# Editing a minibinder against YtcD

The target was the HTH-type transcriptional regulator YtcD from Bacteroidota.

Target sequence: MEHPIQEKNYSTCSKHMLPVHDALEVLNGKWKLPIIISLMFGNKRFSQIAREIPNITDKMLSKELRDLETNELVKRTVYDSIPVVVEYTLTPYGHTLEPVIEVLRKWGADHRHRIMGEKVVSESPVLQD

Starting binder sequence: SLEELLEEIEEEMENLGEVIEAVADMYETVKSNGGDNEEMAEVLAEILDGLKDIMRELKRRKAQVLEAMAQ

Predicted starting complex, target first:
């Protein structure tokens, strides 16, 4: 008797990963995830974010921050001070990505243990029965 | 089709590879700054490990699709 679990259905592999794939699409592109990680650790000015993320150009960082602001993940705040200060923060909605990122981390590790655990097939004391 | 599945896997691998590169570079930069950045560096390392595990899974699935196409 065969157990037709999902192991041999290659045509739908990406669909079984849809929740992870959908989360990664919200952070689509090379730079959005790094930017979100930076902002998880506090309010940042543009230059502070740029210093943490090597090789991003100012033009690209500005574009990515605007995209994240449009998607309501990041909030840009202008303080009417002298000089004018602009800070970026995660919105309350943006902070909901923290558990999603944690699931991403744990999913990768859990999947690895799942594969390794299934390889533990050898000697079972039960076989002595 | 198997060709469409292969193209989708390859696109996902390319996109994930770019993210892995950016996160790895950020990790090295944040780690070299030391001090108050240590917690961020640890989170980046953990995320990087998870992304690399997903990449290994994608590589395995690509190999399975290629094997199926060869039949």
């Amino acid at each position: 008797m065969e157990h037709p679990i999902q192991e041999k259905n290659y045509s739908t592999c990406s669909k079984h990963m849809l929740p992870v794939h959908d989360a990664l699409e919200v952070l689509n592109g090379k730079w959005k995830l790094p930017i979100i990680i930076s902002l998880m650790f506090g309010n940042k000015r543009f230059s502070q974010i740029a210093r943490e993320i090597p090789n991003i150009t100012d033009k690209m960082l500005s574009k990515e921050l605007r995209d994240l602001e449009t998607n309501e993940l990041v909030k840009r705040t202008v303080y009417d001070s002298i000089p004018v200060v602009v800070e970026y923060t995660l919105t309350p909605y943006g902070h909901t990505l923290e558990p999603v990122i944690e699931v991403l981390r744990k999913w990768g590790a859990d999947h690895r243990h799942r594969i390794m655990g299934e390889k533990v097939v050898s000697e079972s004391p039960v076989l002595q029965d | 089709s198997l060709e469409e599945l292969l193209e989708e896997i390859e696109e996902e691998m390319e996109n994930l590879g770019e993210v892995i590169e950016a996160v790895a570079d950020m990790y090295e930069t944040v780690k070299s700054n030391g001090g108050d950045n240590e917690e961020m560096a640890e989170v980046l390392a953990e995320i990087l490990d998870g992304l690399k595990d997903i990449m290994r899974e994608l590589k395995r699935r690509k190999a399975q699709v290629l094997e199926a196409m060869a039949q």

All structures and binding outcomes here were computed, not measured.

## Both binder helices and the target's loops

Step 1 changed the starting binder, the first reference, from M to K at position 40 and R to M at position 61. Binder M40 had rested against target F41 and E52, and R61 against target C13. Once these edits were in the sequence, predicted affinity was far lower. No reliable complex emerged. A charge beside the target's aromatic ring may have been costly, but neither edit was tested alone.

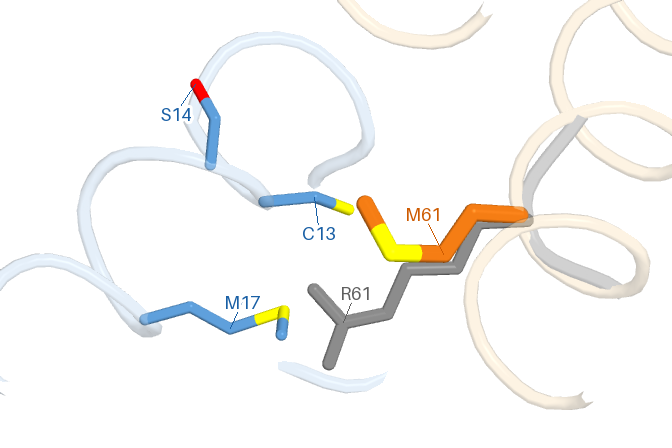
R to M at position 61, overlaid on the earlier pose, with the old side chain gray, the new one orange and target C13, S14 and M17 blue. Throughout, dashed lines are the polar contacts of just the one model drawn; the text counts only contacts that most of the models share.

Step 2 changed L to I at position 5 and E to Y at position 46. Binder L5 had grazed target Y10, while E46 had formed a salt bridge with target R105. The variant showed a loss in predicted affinity. The binder shifted, with its I5 still grazing Y10 and its Y46 lying against R105. Neutral tyrosine could not keep the salt bridge, a likely source of the loss.

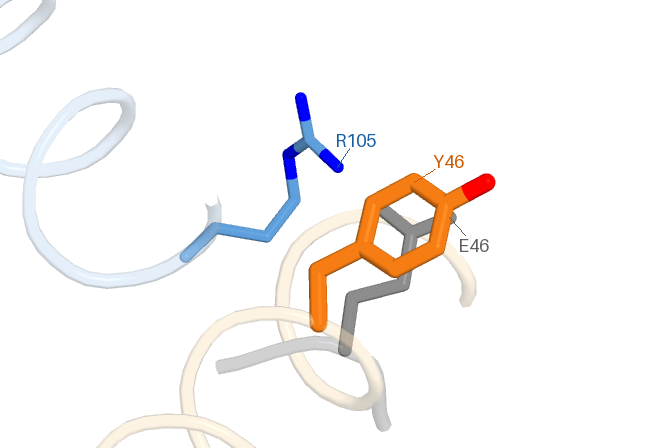
E to Y at position 46, beside target R105.

Step 3 changed D to Y at position 25 and L to M at position 44. Binder D25 had touched target P54 and hydrogen-bonded to N55, and L44 had met target I37. On this prediction, the pair would make binding much weaker. The binder could not be placed with confidence. Tyrosine perhaps fitted poorly where a short polar side chain had met the loop, though methionine may also have contributed.

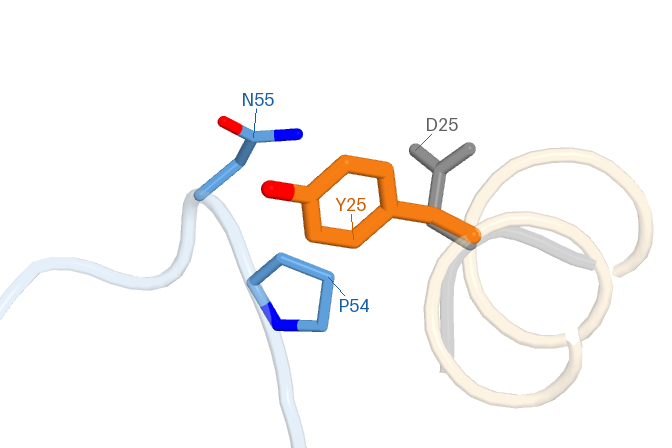
D to Y at position 25, overlaid on the earlier pose near target P54 and N55.

Step 4 changed L to Y at position 5, which had brushed target Y10, and A to W at position 22, which had sat against target K30 and W31. With both in place, the modelled binder engaged the target far worse than the reference did. Its position was uncertain, plausibly because a space suited to alanine's methyl group could not hold an indole ring. The starting design remained the reference.

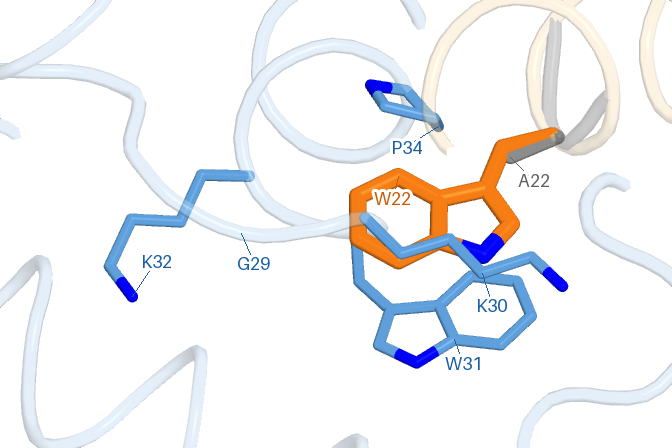
A to W at position 22, overlaid on the earlier pose near target K30, W31 and P34.

## The end of the second helix and the face of the first

Step 5 changed D to N at position 53 and R to Y at position 61. Binder D53 had only skimmed target G108 and A109, and R61 had touched target C13. Versus the reference, the variant was predicted to bind better, and both edits were carried forward. Binder N53 hydrogen-bonded to the backbone of target G108 and leaned on H111, while Y61 found no lasting partner. An amide can donate a hydrogen bond where a carboxylate cannot, which may explain the gain, although the edits were not separated.

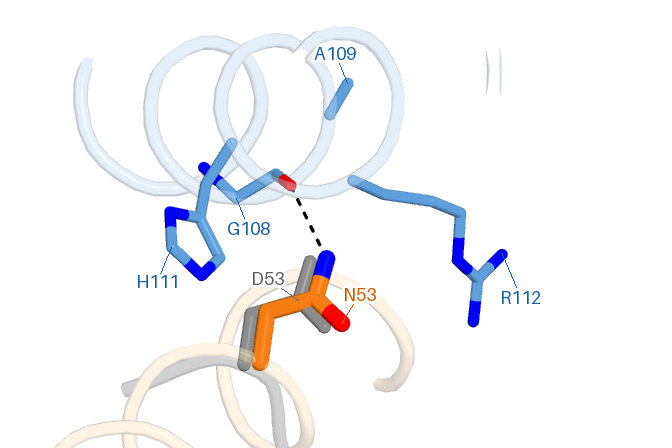
D to N at position 53, with target G108, A109, H111 and R112.

Step 6 changed V to L at position 23 and M to W at position 26. Binder V23 had lightly touched target L33 and P34, whereas M26 had nestled among target P34, I37, S38, E52 and I53. Computed affinity was greatly diminished against the reference, and no dependable pose was found. Both edits added bulk, and rigid tryptophan probably could not follow a surface that flexible methionine had fitted.

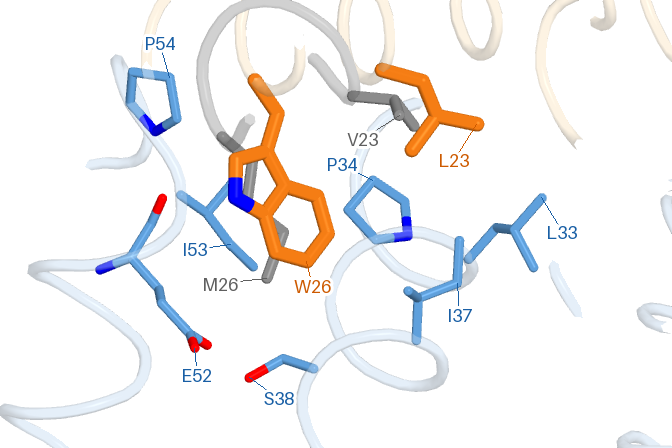
M to W at position 26 and V to L at position 23, with target L33, P34, I37 and E52.

Step 7 changed E to T at position 12, in faint contact with target H21, and M to I at position 26, between target P34 and I53. Once the pair was introduced, expected affinity was much lower. The complex was again poorly defined. Isoleucine is hydrophobic too, so the result hinted that this site needed methionine's unbranched reach, though threonine's share was unknown.

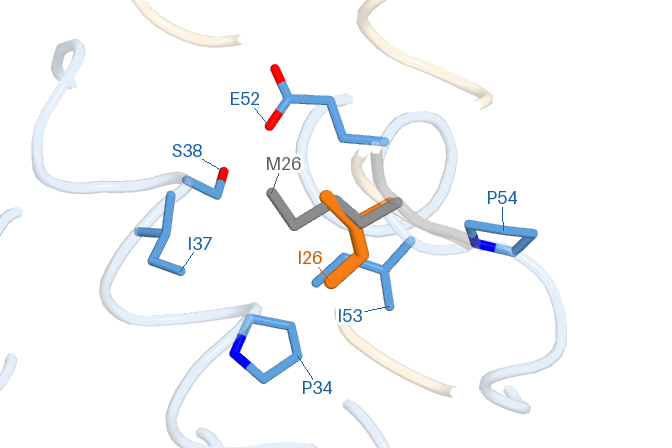
M to I at position 26, overlaid on the earlier pose near target P34, S38, E52 and I53.

Step 8 changed V to N at position 19 and E to W at position 39. Binder V19 had brushed target G29, K30 and L33, and E39 had lain against target F41. Modelled against the target, the variant suffered a large loss in affinity. There were no trustworthy contacts to inspect. A polar amide beside target L33 and crowding at F41 were both possible causes.

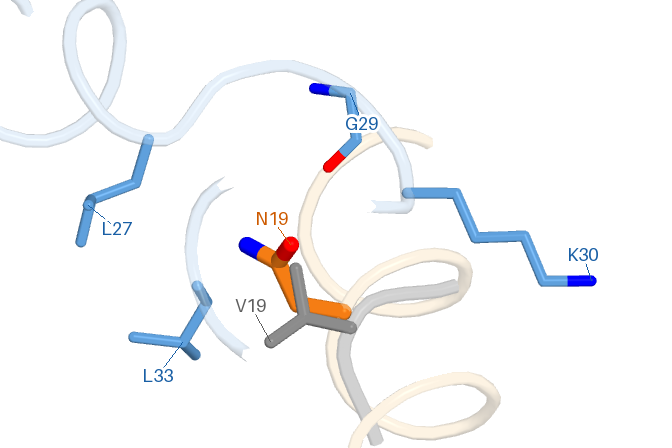
V to N at position 19, with target L27, G29, K30 and L33.

## Around target I37 and F41

Step 9 changed E to D at position 12, which had grazed target H21, and L to E at position 44, which had covered target I37. The prediction was that these edits would weaken binding. Yet binder D12 now pressed on H21 and hydrogen-bonded to it, E44 still met I37, and binder M40 reached target S38. The cost of stripping water from a carboxylate beside hydrophobic I37 probably outweighed the added contacts.

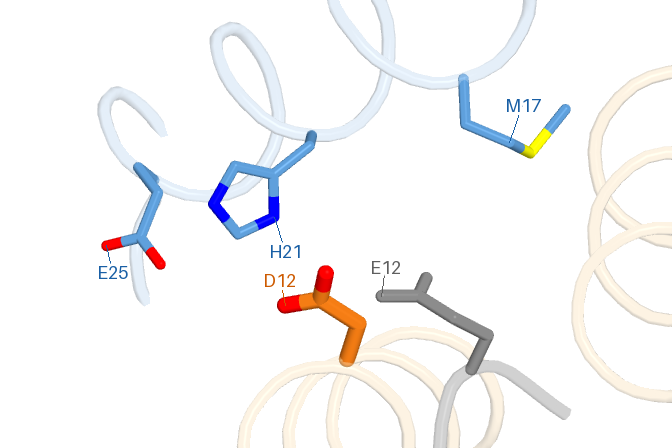
E to D at position 12, with target M17, H21 and E25.

Step 10 changed T to D at position 29 and I to V at position 47. Binder T29 had touched target E52 and P54, and I47 had spanned target I37, I101 and R105. With these edits, predicted engagement was poorer than for the reference. Binder D29 kept only P54, and V47 only I37. Repulsion between aspartate and target E52, valine's shorter reach, or both could account for this.

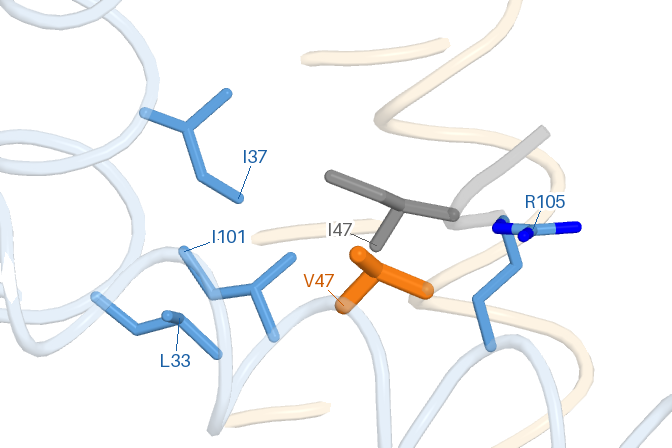
I to V at position 47, with target L33, I37, I101 and R105.

Step 11 changed D to R at position 25, the partner of target P54 and N55, and L to E at position 44, the partner of target I37. Compared with the reference, the variant was expected to bind far worse. It had no convincing pose. Because the same glutamate had accompanied a smaller loss in step 9, suspicion fell on the long, positive arginine, although the variants also differed at position 12.

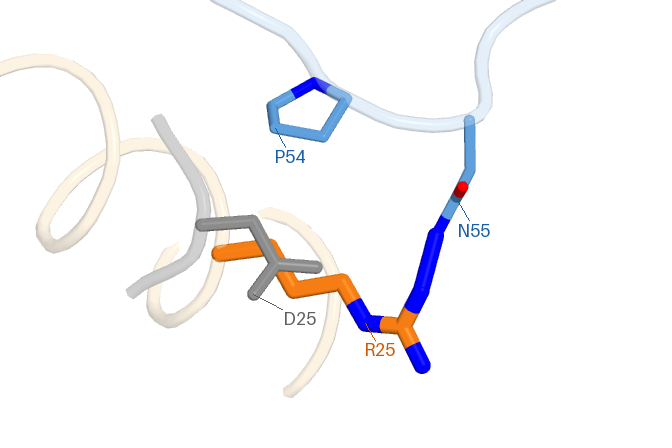
D to R at position 25, with target P54 and N55.

Step 12 changed E to V at position 39, which had rested on target F41, and E to Y at position 57, which had scarcely reached target W107. Predicted affinity was diminished, leaving the step 5 design as the reference. Binder V39 kept F41, and Y57 met target M17 and hydrogen-bonded to H111. However, binder I54 lost its hold on target W107, so the new ring may have gained its contacts at a neighbour's expense.

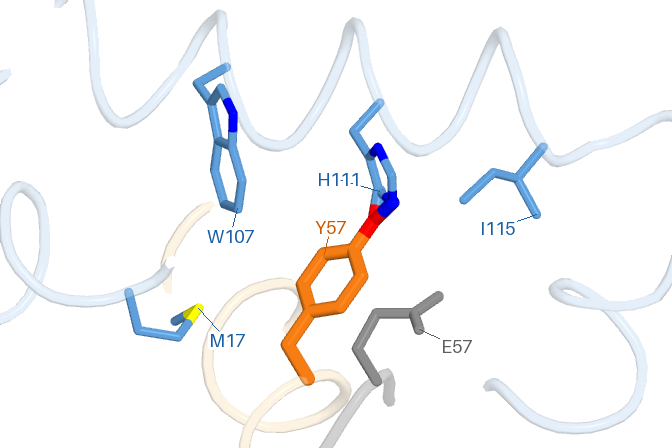
E to Y at position 57, with target M17, W107, H111 and I115.

## The second helix along target R105 and R112

Step 13 changed E to D at position 46 and I to V at position 47. Binder E46 had paired with target R105, and I47 had touched target I37, I101 and R105. Once both were in the sequence, predicted affinity was higher, and the variant became the reference. Binder D46 formed salt bridges with both target R105 and R112, while V47 again kept only I37. The added charge pairing probably more than repaid the lost packing.

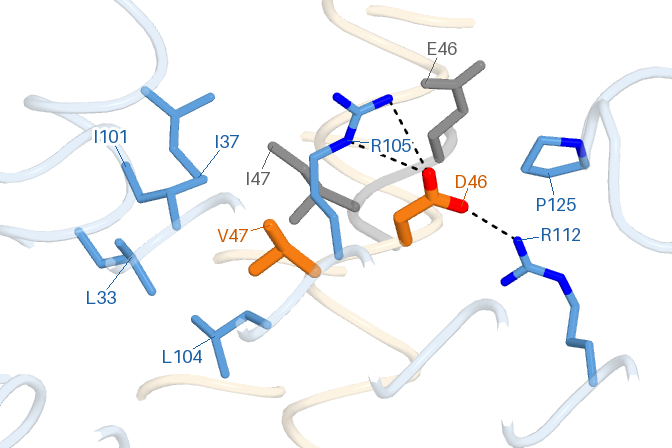
I to V at position 47 and E to D at position 46, with target I37, I101, R105 and R112.

Step 14 changed L to W at position 2, which had no persistent target contact, and L to Y at position 44, which had lain on target I37. The variant registered a large loss in computed affinity, and its placement was unreliable. Tyrosine's bulky, polar-tipped ring seemed the likelier cause, since position 44 was within the interface.

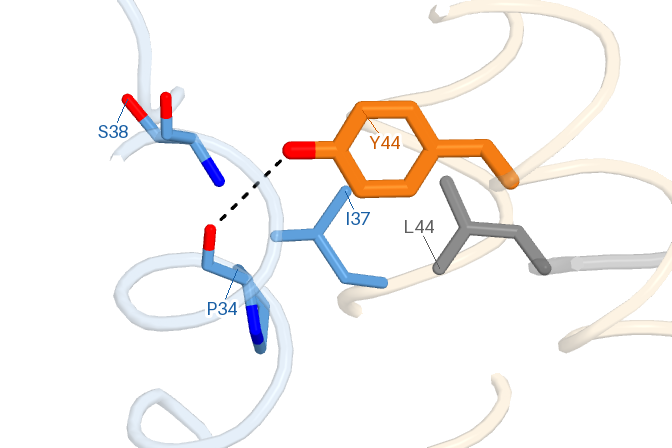
L to Y at position 44, with target P34, I37 and S38.

Step 15 changed E to P at position 39 and I to V at position 54, which had contacted target F41 and W107, respectively. On this prediction, binding would be about the same, so the reference was kept. Binder P39 only brushed F41, and V54 skimmed target M17, V20, H21 and L104. The contacts did not explain why looser packing cost so little.

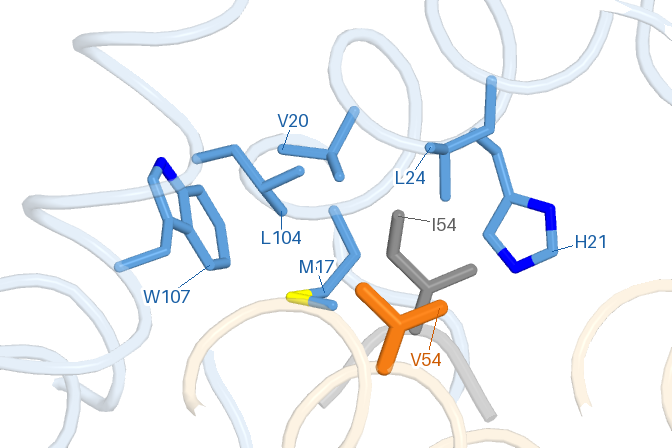
I to V at position 54, with target M17, V20, H21, L104 and W107.

Step 16 changed A to L at position 45, which had no regular partner, and D to V at position 46, which had bridged target R105 and R112. With this pair in place, the target was engaged far less well in the model. Binder L45 found no partner either, and V46 touched R105 without the salt bridges. Elsewhere, binder V47 gained target I101 and binder T29 lost target E52. As in step 2, removing the negative charge was the likely cost.

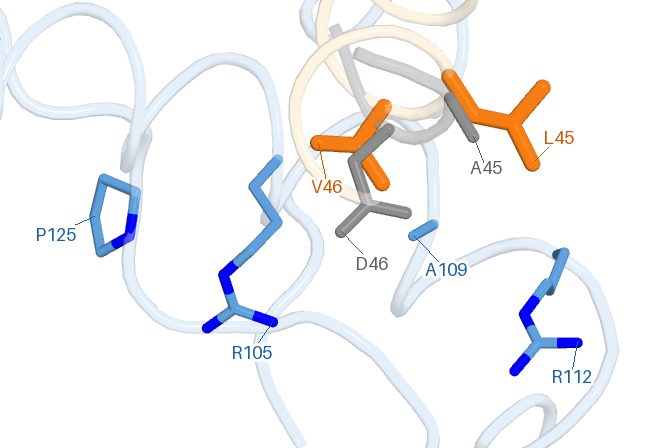
D to V at position 46 and A to L at position 45, with target R105, A109 and R112.

Step 17 changed V to F at position 43 and D to E at position 49. Binder V43 had touched target F41 and R105, while D49 had met target G108 and formed a salt bridge with R112. Versus the reference, the variant was predicted to bind better, and both edits were kept. Binder F43 spread across target I37, M40, F41, I101 and R105. Binder E49 lay along target G108, H111 and R112, trading its salt bridge for a hydrogen bond to H111. Binder E42 now paired with R112, while D46 and V47 reached target A109 and R105, respectively. Fuller hydrophobic packing and the rearranged polar contacts may both have helped.

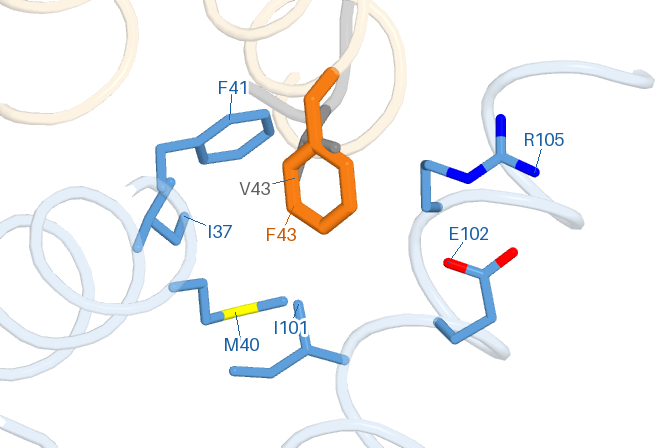
V to F at position 43, with target I37, M40, F41, I101 and R105.

## The whole interface

The step 17 design was the best overall, with predicted binding far better than at the start. It carried the new residues F43, D46, V47, E49, N53 and Y61, all on the second helix.

Final binder sequence: SLEELLEEIEEEMENLGEVIEAVADMYETVKSNGGDNEEMAEFLADVLEGLKNIMRELKRYKAQVLEAMAQ

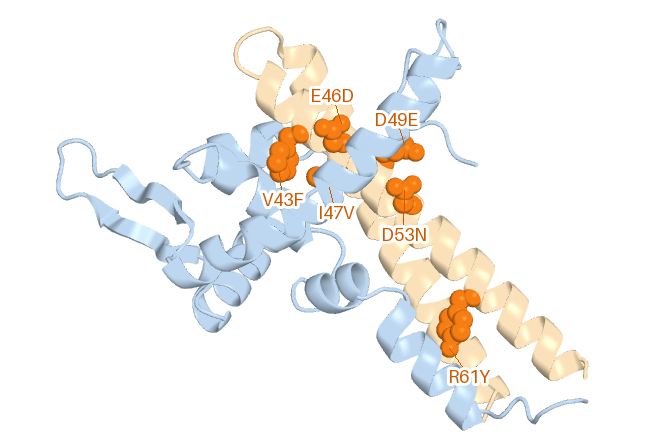
The final complex, with the target pale blue, the binder pale orange and side chains that differ from the start as orange spheres.

Because edits came in pairs, preferences at single positions remained inferences. On the binder's first helix, the predictions favored small A22 against target K30 and W31, short polar D25 at target P54 and N55, and flexible M26 between target P34 and I53.

On the second helix, they favored aromatic F43 and aliphatic L44 over the hydrophobic patch around target I37, with binder M40 retained beside target F41. They also favored an acid at position 46, particularly aspartate, facing target R105 and R112, and polar E49 and N53 near target H111.

The predictions argued against bulky rings at binder positions 22, 25, 26 and 44, charges at 40 and 44, and a neutral residue at 46. New contacts at the edge of the interface did not raise predicted affinity when hydrophobic contacts were compromised at the same time.